# Shaping a nanobody against a Hyphomicrobiales transcriptional regulator

The surface this nanobody covers consists of two helical stretches and their neighbouring loops, where exposed tryptophans lie among small polar and acidic side chains. It belongs to a transcriptional regulator protein from Hyphomicrobiales, and the sequence shown may be just one domain of it.

Target: MEHCHVSPKLLDLYRDDKMTFEQLSAFTVSDDYERQEQVWNGLPSWDRHASWIKSSLLTDELPASKGE

Starting nanobody: DVQLVESGGGLVHPGGSLRLSCAASGRTFRIAKMGWFRQAPGKDREFVAAINLRDDTTYYADSVQGRFTISRDNDKNSVYLQMNSLKPEDTAVYYCAATLVIRSGRIIRFEYYWGRGTQVTVSS

The predicted pose of the binder on its target:
């Protein structure tokens, strides 16, 4: 049972001081480790704000619940 | 596919204000975030401000927090950066950026589009 819901690879980055706690916490909104890793690897270092990481993991084109 | 055109740069004295504009055109329906980056001579490009177009959440670099305000115009696919209390260290070329989130099955990928930049010079 994984209490933190974060990929082991990303946990290693946190332990190595290559990720802040705020960034690590943002990944917990998803339990999909592959998606977490895709978001981290796909965002350049200058665009890895915790709020944007969280939003990127929560953004879902399906369902288009409104207006689009 | 997405084109970004900046305007509003110029020369201003310390303490002054400028308002930058960025208009997006092309296939804009996939733009998830728009924002501003800047690059001073001899330095790396750095983040300034961004807005999430889904929920209007705003993001600011510490160096501009409280002085700069990002906003948008939903009807025109445009974002604005109001820059107040300008300092010489704000001197840079300011680039508009758009972030697209591309999804294909389980794959998530980010694409970035950049404008050509607009010069902001703060000099006494």
């Amino acid at each position: 049972m994984e209490h933190c819901h974060v990929s082991p690879k990303l946990l290693d980055l946190y332990r190595d001081d290559k990720m802040t706690f705020e960034q690590l916490s943002a990944f917990t909104v998803s339990d999909d480790y592959e998606r977490q890793e895709q978001v981290w690897n796909g965002l350049p270092s200058w665009d890895r704000h915790a709020s944007w990481i969280k939003s990127s993991l929560l953004t879902d084109e399906l369902p288009a619940s409104k207006g689009e | 596919d997405v084109q970004l055109v900046e305007s509003g740069g110029g020369l201003v004295h310390p303490g002054g204000s400028l308002r930058l504009s960025c208009a997006a055109s092309g296939r804009t329906f996939r733009i998830a975030k728009m924002g501003w980056f800047r690059q001073a001579p001899g330095k790396d490009r750095e983040f300034v401000a961004a807005i999430n177009l889904r929920d209007d959440t705003t993001y600011y670099a510490d160096s501009v927090q409280g002085r700069f305000t990002i906003s948008r115009d939903n009807d025109k696919n445009s974002v604005y950066l109001q820059m107040n209390s300008l300092k010489p260290e704000d001197t840079a070329v300011y680039y508009c950026a758009a972030t697209l989130v591309i999804r294909s099955g389980r794959i998530i990928r980010f694409e970035y589009y950049w404008g050509r930049g607009t010069q902001v010079t703060v000099s006494s």

All structures and effects described here come from computation, and none has been measured by experiment. Residues are numbered sequentially along each chain, without an antibody numbering scheme. Each step mutates the reference, meaning the best design so far.

## The tryptophan patch

Should the pair Y59T, in CDR2, and Y112R, in CDR3, be avoided?

Prediction: Yes, binding drops sharply. In the reference, binder Y59 rests on target S51 and W52, while binder Y112 lies against target P44, W46 and D47 and hydrogen-bonds to D47. The variant cannot be placed reliably on the target. Losing two rings is a plausible cause, but their effects cannot be separated here. The starting design remains the reference.

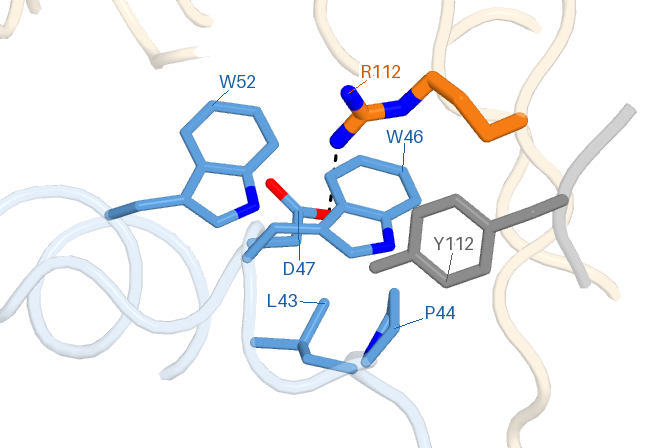
Y112R beside target P44, W46 and D47, with the old side chain gray, the new one orange and target residues blue. Throughout, dashed lines are the polar contacts of just the one model drawn; the description keeps to bonds found in a majority of the models.

Would Y112M alone hurt the binder's grip on the target?

Prediction: Yes, it would weaken binding greatly, and no dependable pose emerges. Methionine is hydrophobic, but it offers neither a flat face for target P44 and W46 nor a hydroxyl for D47. Hydrophobicity alone appears insufficient, so Y112 stays.

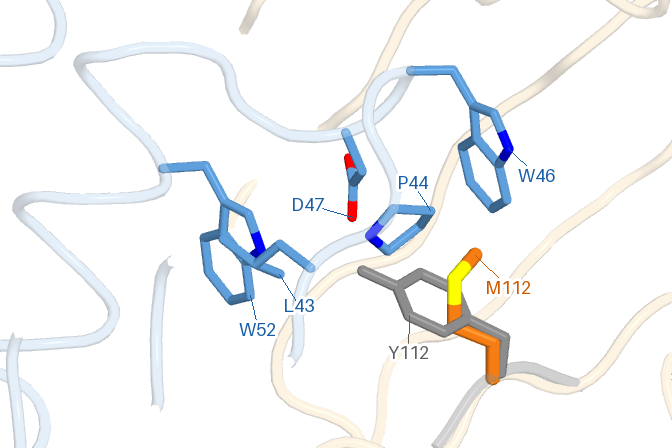
Y112M, laid onto the earlier design's pose, near target P44, W46 and D47.

If A32F in CDR1 and S104R in CDR3 were the only differences from the reference, would binding remain the same?

Prediction: No, it would increase. Binder A32 only grazes target W52, whereas F32 packs against it. Position 104 makes no lasting contact as either residue. Elsewhere, binder A50 gains contact with target W52 as T99 loses it, and binder N52 and T57 reach target S51. The added ring may help, as may extra positive charge near an acidic target. Both mutations enter the reference.

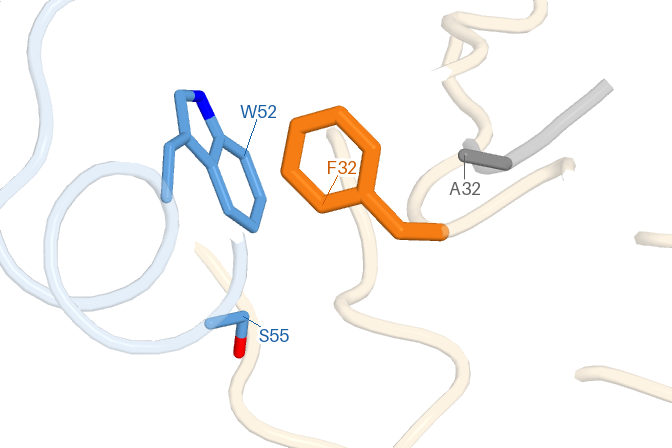
A32F next to target W52 and S55.

Should N52I, in CDR2, be avoided?

Prediction: No, it boosts binding. Binder N52 hydrogen-bonds to target S51 and S55 and touches W52; isoleucine gives up those bonds and packs against all three. The pose shifts, bringing binder T99 and V101 onto target W52 and F32 onto T59. Binder A50 and T57 lose their contacts, and Y59 loses a hydrogen bond to the target S51 backbone. Nonpolar packing around the tryptophan seems to outweigh the lost bonds. I52 is carried forward.

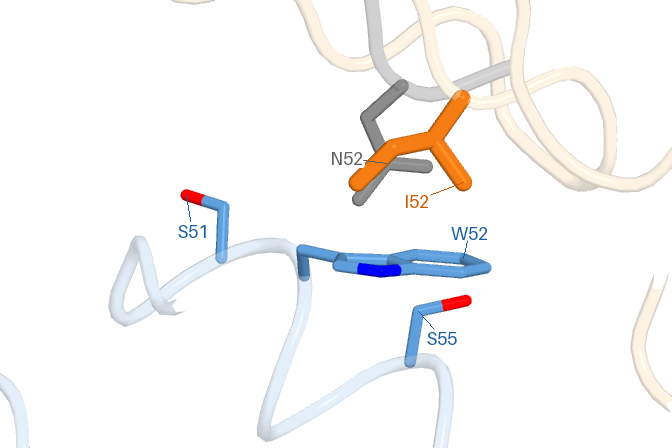
N52I among target S51, W52 and S55.

## Between the helices and along the loop

Would K33L in CDR1, together with F110H in CDR3, hurt the binder's grip?

Prediction: Yes, it would weaken binding severely, leaving no convincing pose. Binder K33 forms a salt bridge with target D47 and leans on W52, while binder F110 sits among target V39, G42, L43, W52 and S56. Leucine cannot make the salt bridge, and histidine brings polarity into a largely nonpolar pocket. Either could be responsible, and neither is kept.

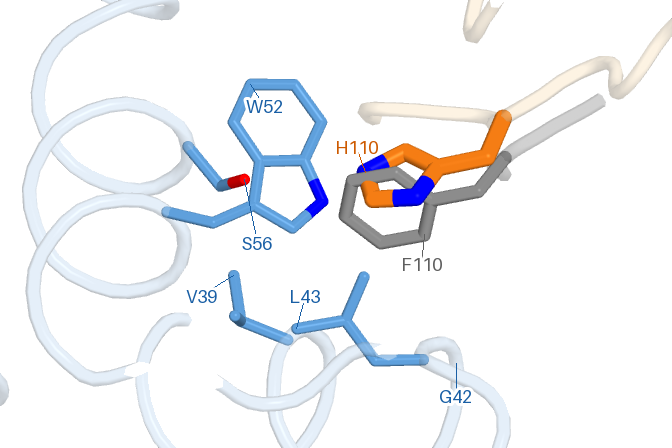
F110H, laid onto the earlier design's pose, among target V39, G42, L43, W52 and S56.

With Y112P in CDR3 as the only change, would binding remain the same?

Prediction: No, it would decrease steeply, with no reliable placement. Proline cannot reproduce the tyrosine's coverage of target P44 and W46 or its hydrogen bond to D47, and it also constrains the backbone. As with methionine, the missing ring and hydroxyl are the likely problem. The reference keeps Y112.

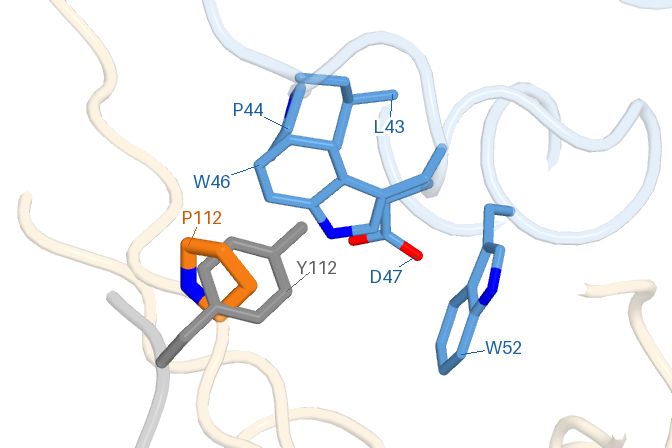
Y112P near target P44, W46 and D47.

Should F110L, in CDR3, be avoided?

Prediction: Yes, binding drops sharply, and the pose becomes uncertain. Leucine preserves nonpolar character but is smaller and branched. The pocket running from target V39 and L43 to W52 seems to need phenylalanine's broad, flat shape, so F110 stays.

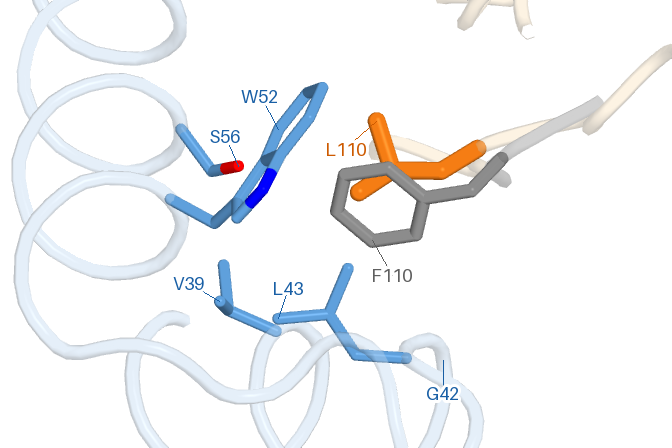
F110L in the pocket of target V39, G42, L43, W52 and S56.

## The rim around target W52

Would the CDR3 pair T99N and V101L hurt the binder's grip?

Prediction: Yes, it would weaken binding greatly. Binder T99 and V101 both pack on target W52. N99 keeps that contact, but L101 lies against target S56 instead. Compact, beta-branched residues may fit this spot better, though so modest a change in contacts does not fully explain so large a loss. The pair is dropped.

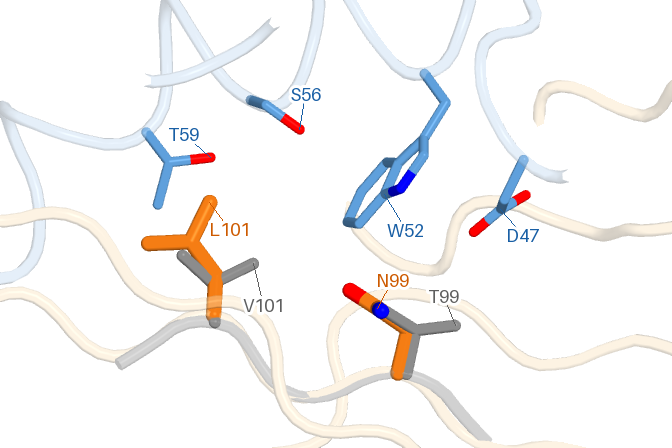
V101L and T99N near target D47, W52, S56 and T59.

If F29S and F32A, both in CDR1, were the only differences, would binding remain the same?

Prediction: Yes, it would stay about the same. Binder position 29 has no persistent target contact before or after. A32 loses the phenylalanine's contact with target T59 but still meets W52, suggesting that this pose does not depend on a ring there. The reference is unchanged.

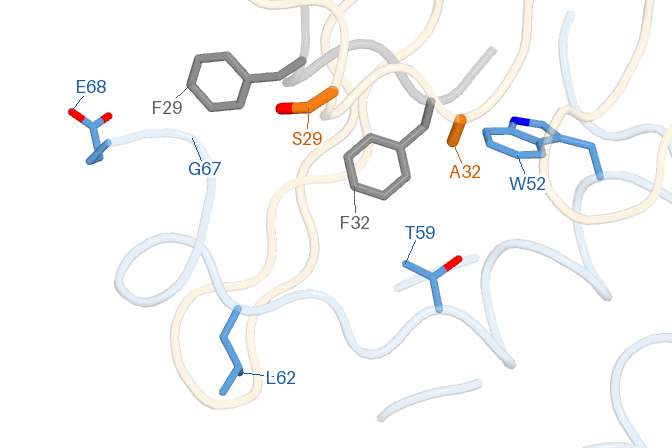
F32A and F29S, with target W52, T59 and L62.

Should the CDR2 pair R54I and Y59L be avoided?

Prediction: Yes, binding drops. Binder R54 rests on target L58, whereas I54 only brushes T59. Binder Y59 spans target H49, S51 and W52, but L59 reaches just H49. Binder I52 also loses target S51, and R103 loses its packing and salt bridge with D60, although I108 gains R35. Thinner coverage probably contributes, but neither mutation can be singled out. Both are discarded.

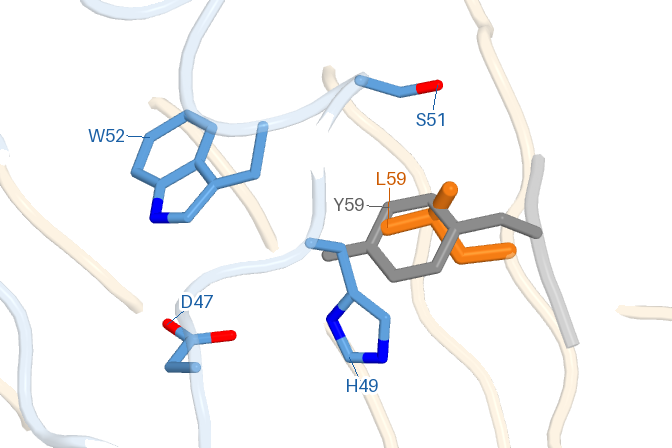
Y59L beside target H49, S51 and W52.

## The acidic tail

Would R103V with G105R, both in CDR3, hurt the binder's grip?

Prediction: No, it would improve it. Binder R103 forms a salt bridge with target D60 but sits close to the like-charged R35. V103 instead packs on target E61 and makes a backbone-to-backbone hydrogen bond with L62. Binder R105 gains a backbone hydrogen bond to target E61, where glycine had no steady contact.

Binder R106 also bonds to target E61 while losing its salt bridge to E34, and binder V101 and I108 gain target T59 and R35, respectively. Relieved repulsion and backbone pairing may both contribute. The two mutations join the reference.

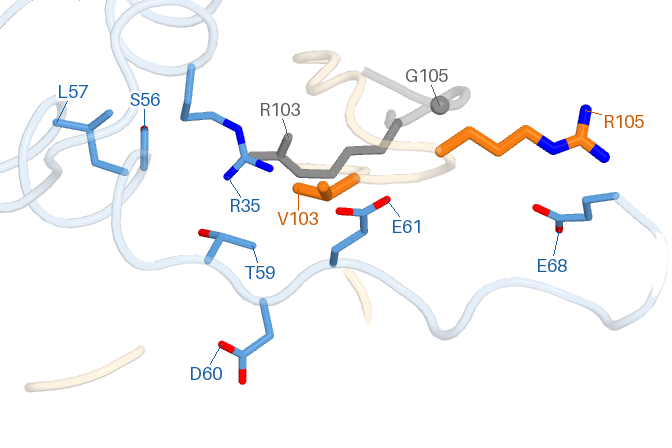
R103V and G105R near target R35, T59, D60 and E61.

If F32A in CDR1 and L100R in CDR3 were the only differences, would binding remain the same?

Prediction: No, it would increase. Binder A32 again keeps target W52 and gives up T59, while position 100 makes no stable contact either way. The gains lie elsewhere: binder R30 hydrogen-bonds to the target D60 backbone, and both R30 and I102 pack on target L62. The effect looks indirect, perhaps through loop shape or overall charge. Both mutations are carried forward.

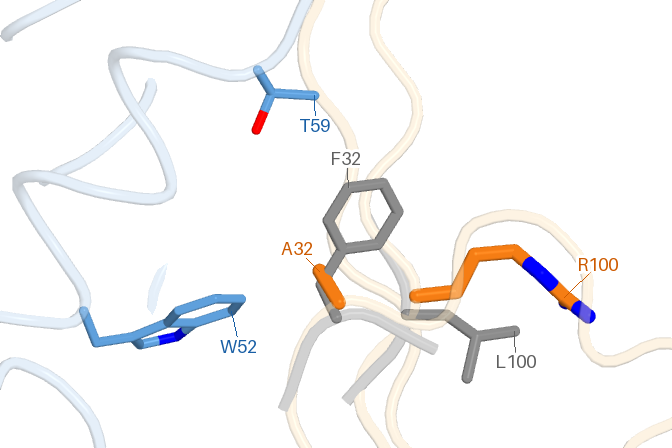
F32A and L100R, with target W52 and T59.

Should the CDR3 pair R105Y and F110T be avoided?

Prediction: Yes, binding drops sharply, and no trustworthy pose remains. Binder R105 has a backbone hydrogen bond to target E61, and F110 fills the pocket between the helices. Threonine probably underfills that pocket, consistent with the leucine result, though R105Y may add to the loss. The reference stands.

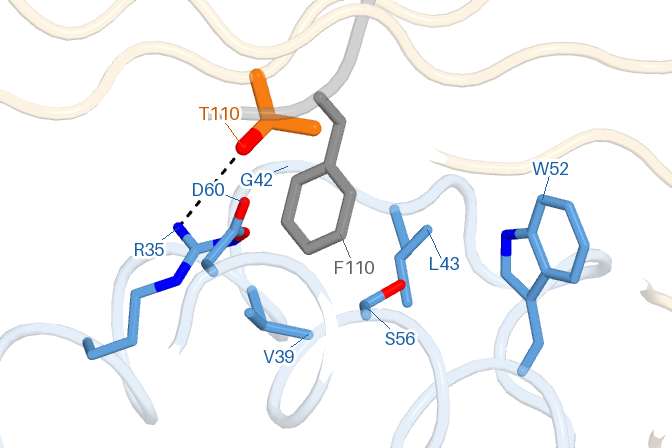
F110T among target V39, G42, L43, W52 and S56.

## The CDR1 and CDR2 contacts

Would R30S in CDR1 with R54N in CDR2 hurt the binder's grip?

Prediction: No, binding should hold roughly steady. Binder S30 loses the arginine's contacts with target D60 and L62, and N54 no longer reaches target L58, while binder I108 picks up target S56. These peripheral arginine contacts appear dispensable. With no clear gain, the reference keeps both arginines.

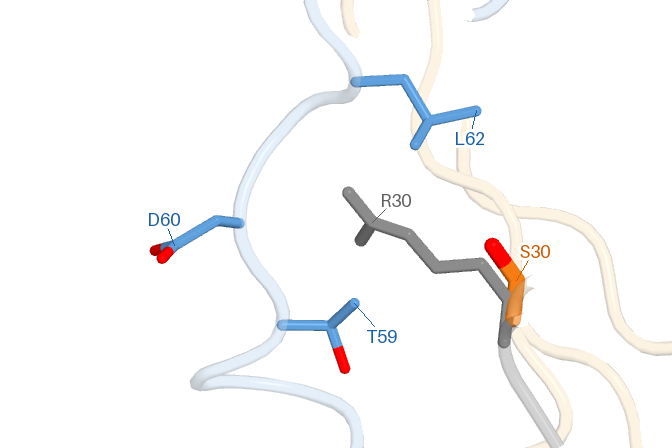
R30S near target T59, D60 and L62.

With A32S in CDR1 and T57A in CDR2, would binding remain the same?

Prediction: Yes, it would be about the same. Binder S32 touches target W52 as alanine does, and A57 loses only a glancing contact with target S51. Both positions seem tolerant of these small substitutions. The reference does not change.

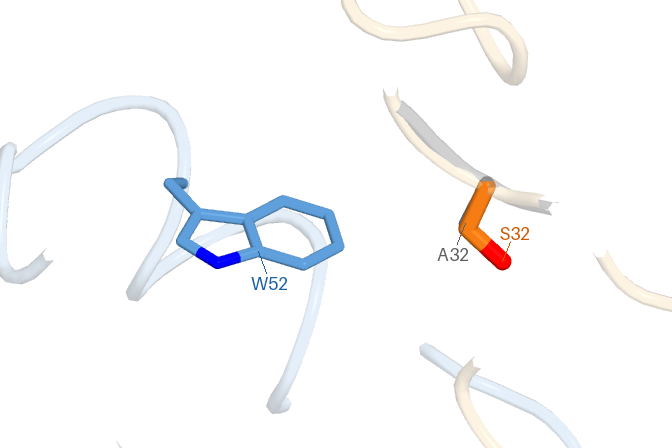
A32S against target W52.

Should K33E, in CDR1, be avoided?

Prediction: Yes, binding falls steeply, and the variant finds no reliable pose. Binder K33 pairs with target D47 and packs on W52; glutamate would set one negative charge against another. The variant carrying leucine here also fares badly, consistent with a need for the salt bridge. K33 stays.

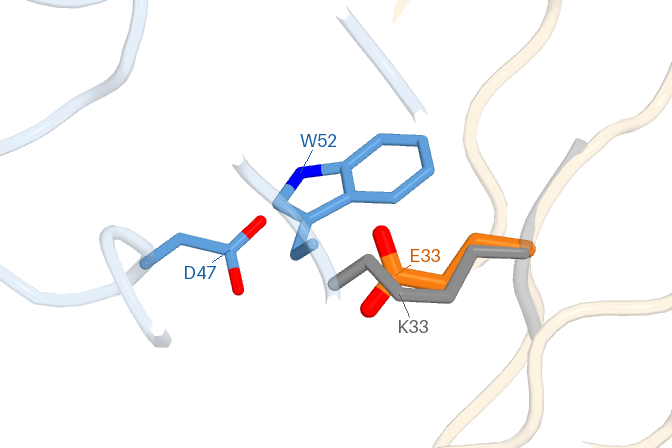
K33E, laid onto the earlier design's pose, near target D47 and W52.

## What this target wants

The best design carries N52I, L100R, R103V, S104R and G105R, with position 32 back to alanine. It is predicted to bind far better than the start, and its modelled interface is confident.

Final nanobody: DVQLVESGGGLVHPGGSLRLSCAASGRTFRIAKMGWFRQAPGKDREFVAAIILRDDTTYYADSVQGRFTISRDNDKNSVYLQMNSLKPEDTAVYYCAATRVIVRRRIIRFEYYWGRGTQVTVSS

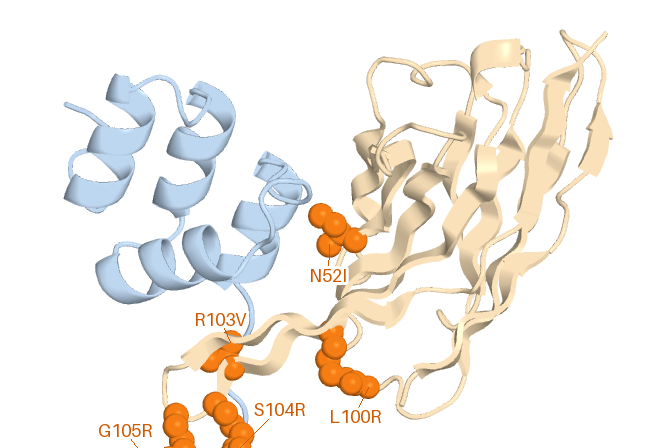
The final complex, with the target pale blue, the binder pale orange and side chains that differ from the start shown as orange spheres.

The predictions favor three binder anchors: phenylalanine at 110 between the target's helices, tyrosine at 112 against target P44, W46 and D47, and lysine at 33 beside D47. Around target W52, they favor a nonpolar isoleucine at binder position 52 and, on evidence from paired mutations only, keeping Y59, T99 and V101.

Along the target's acidic tail, they favor a CDR3 with valine at 103, backbone hydrogen bonds to target E61 and L62, and added arginines, although no single one of these is shown to be responsible. In the final model, binder R104 reaches target E68 and R106 again pairs with E34.

Binder positions 29, 30, 32, 54 and 57 appear more forgiving. The predictions argue against replacing either aromatic anchor, even with another hydrophobic residue, and against placing a negative charge opposite target D47.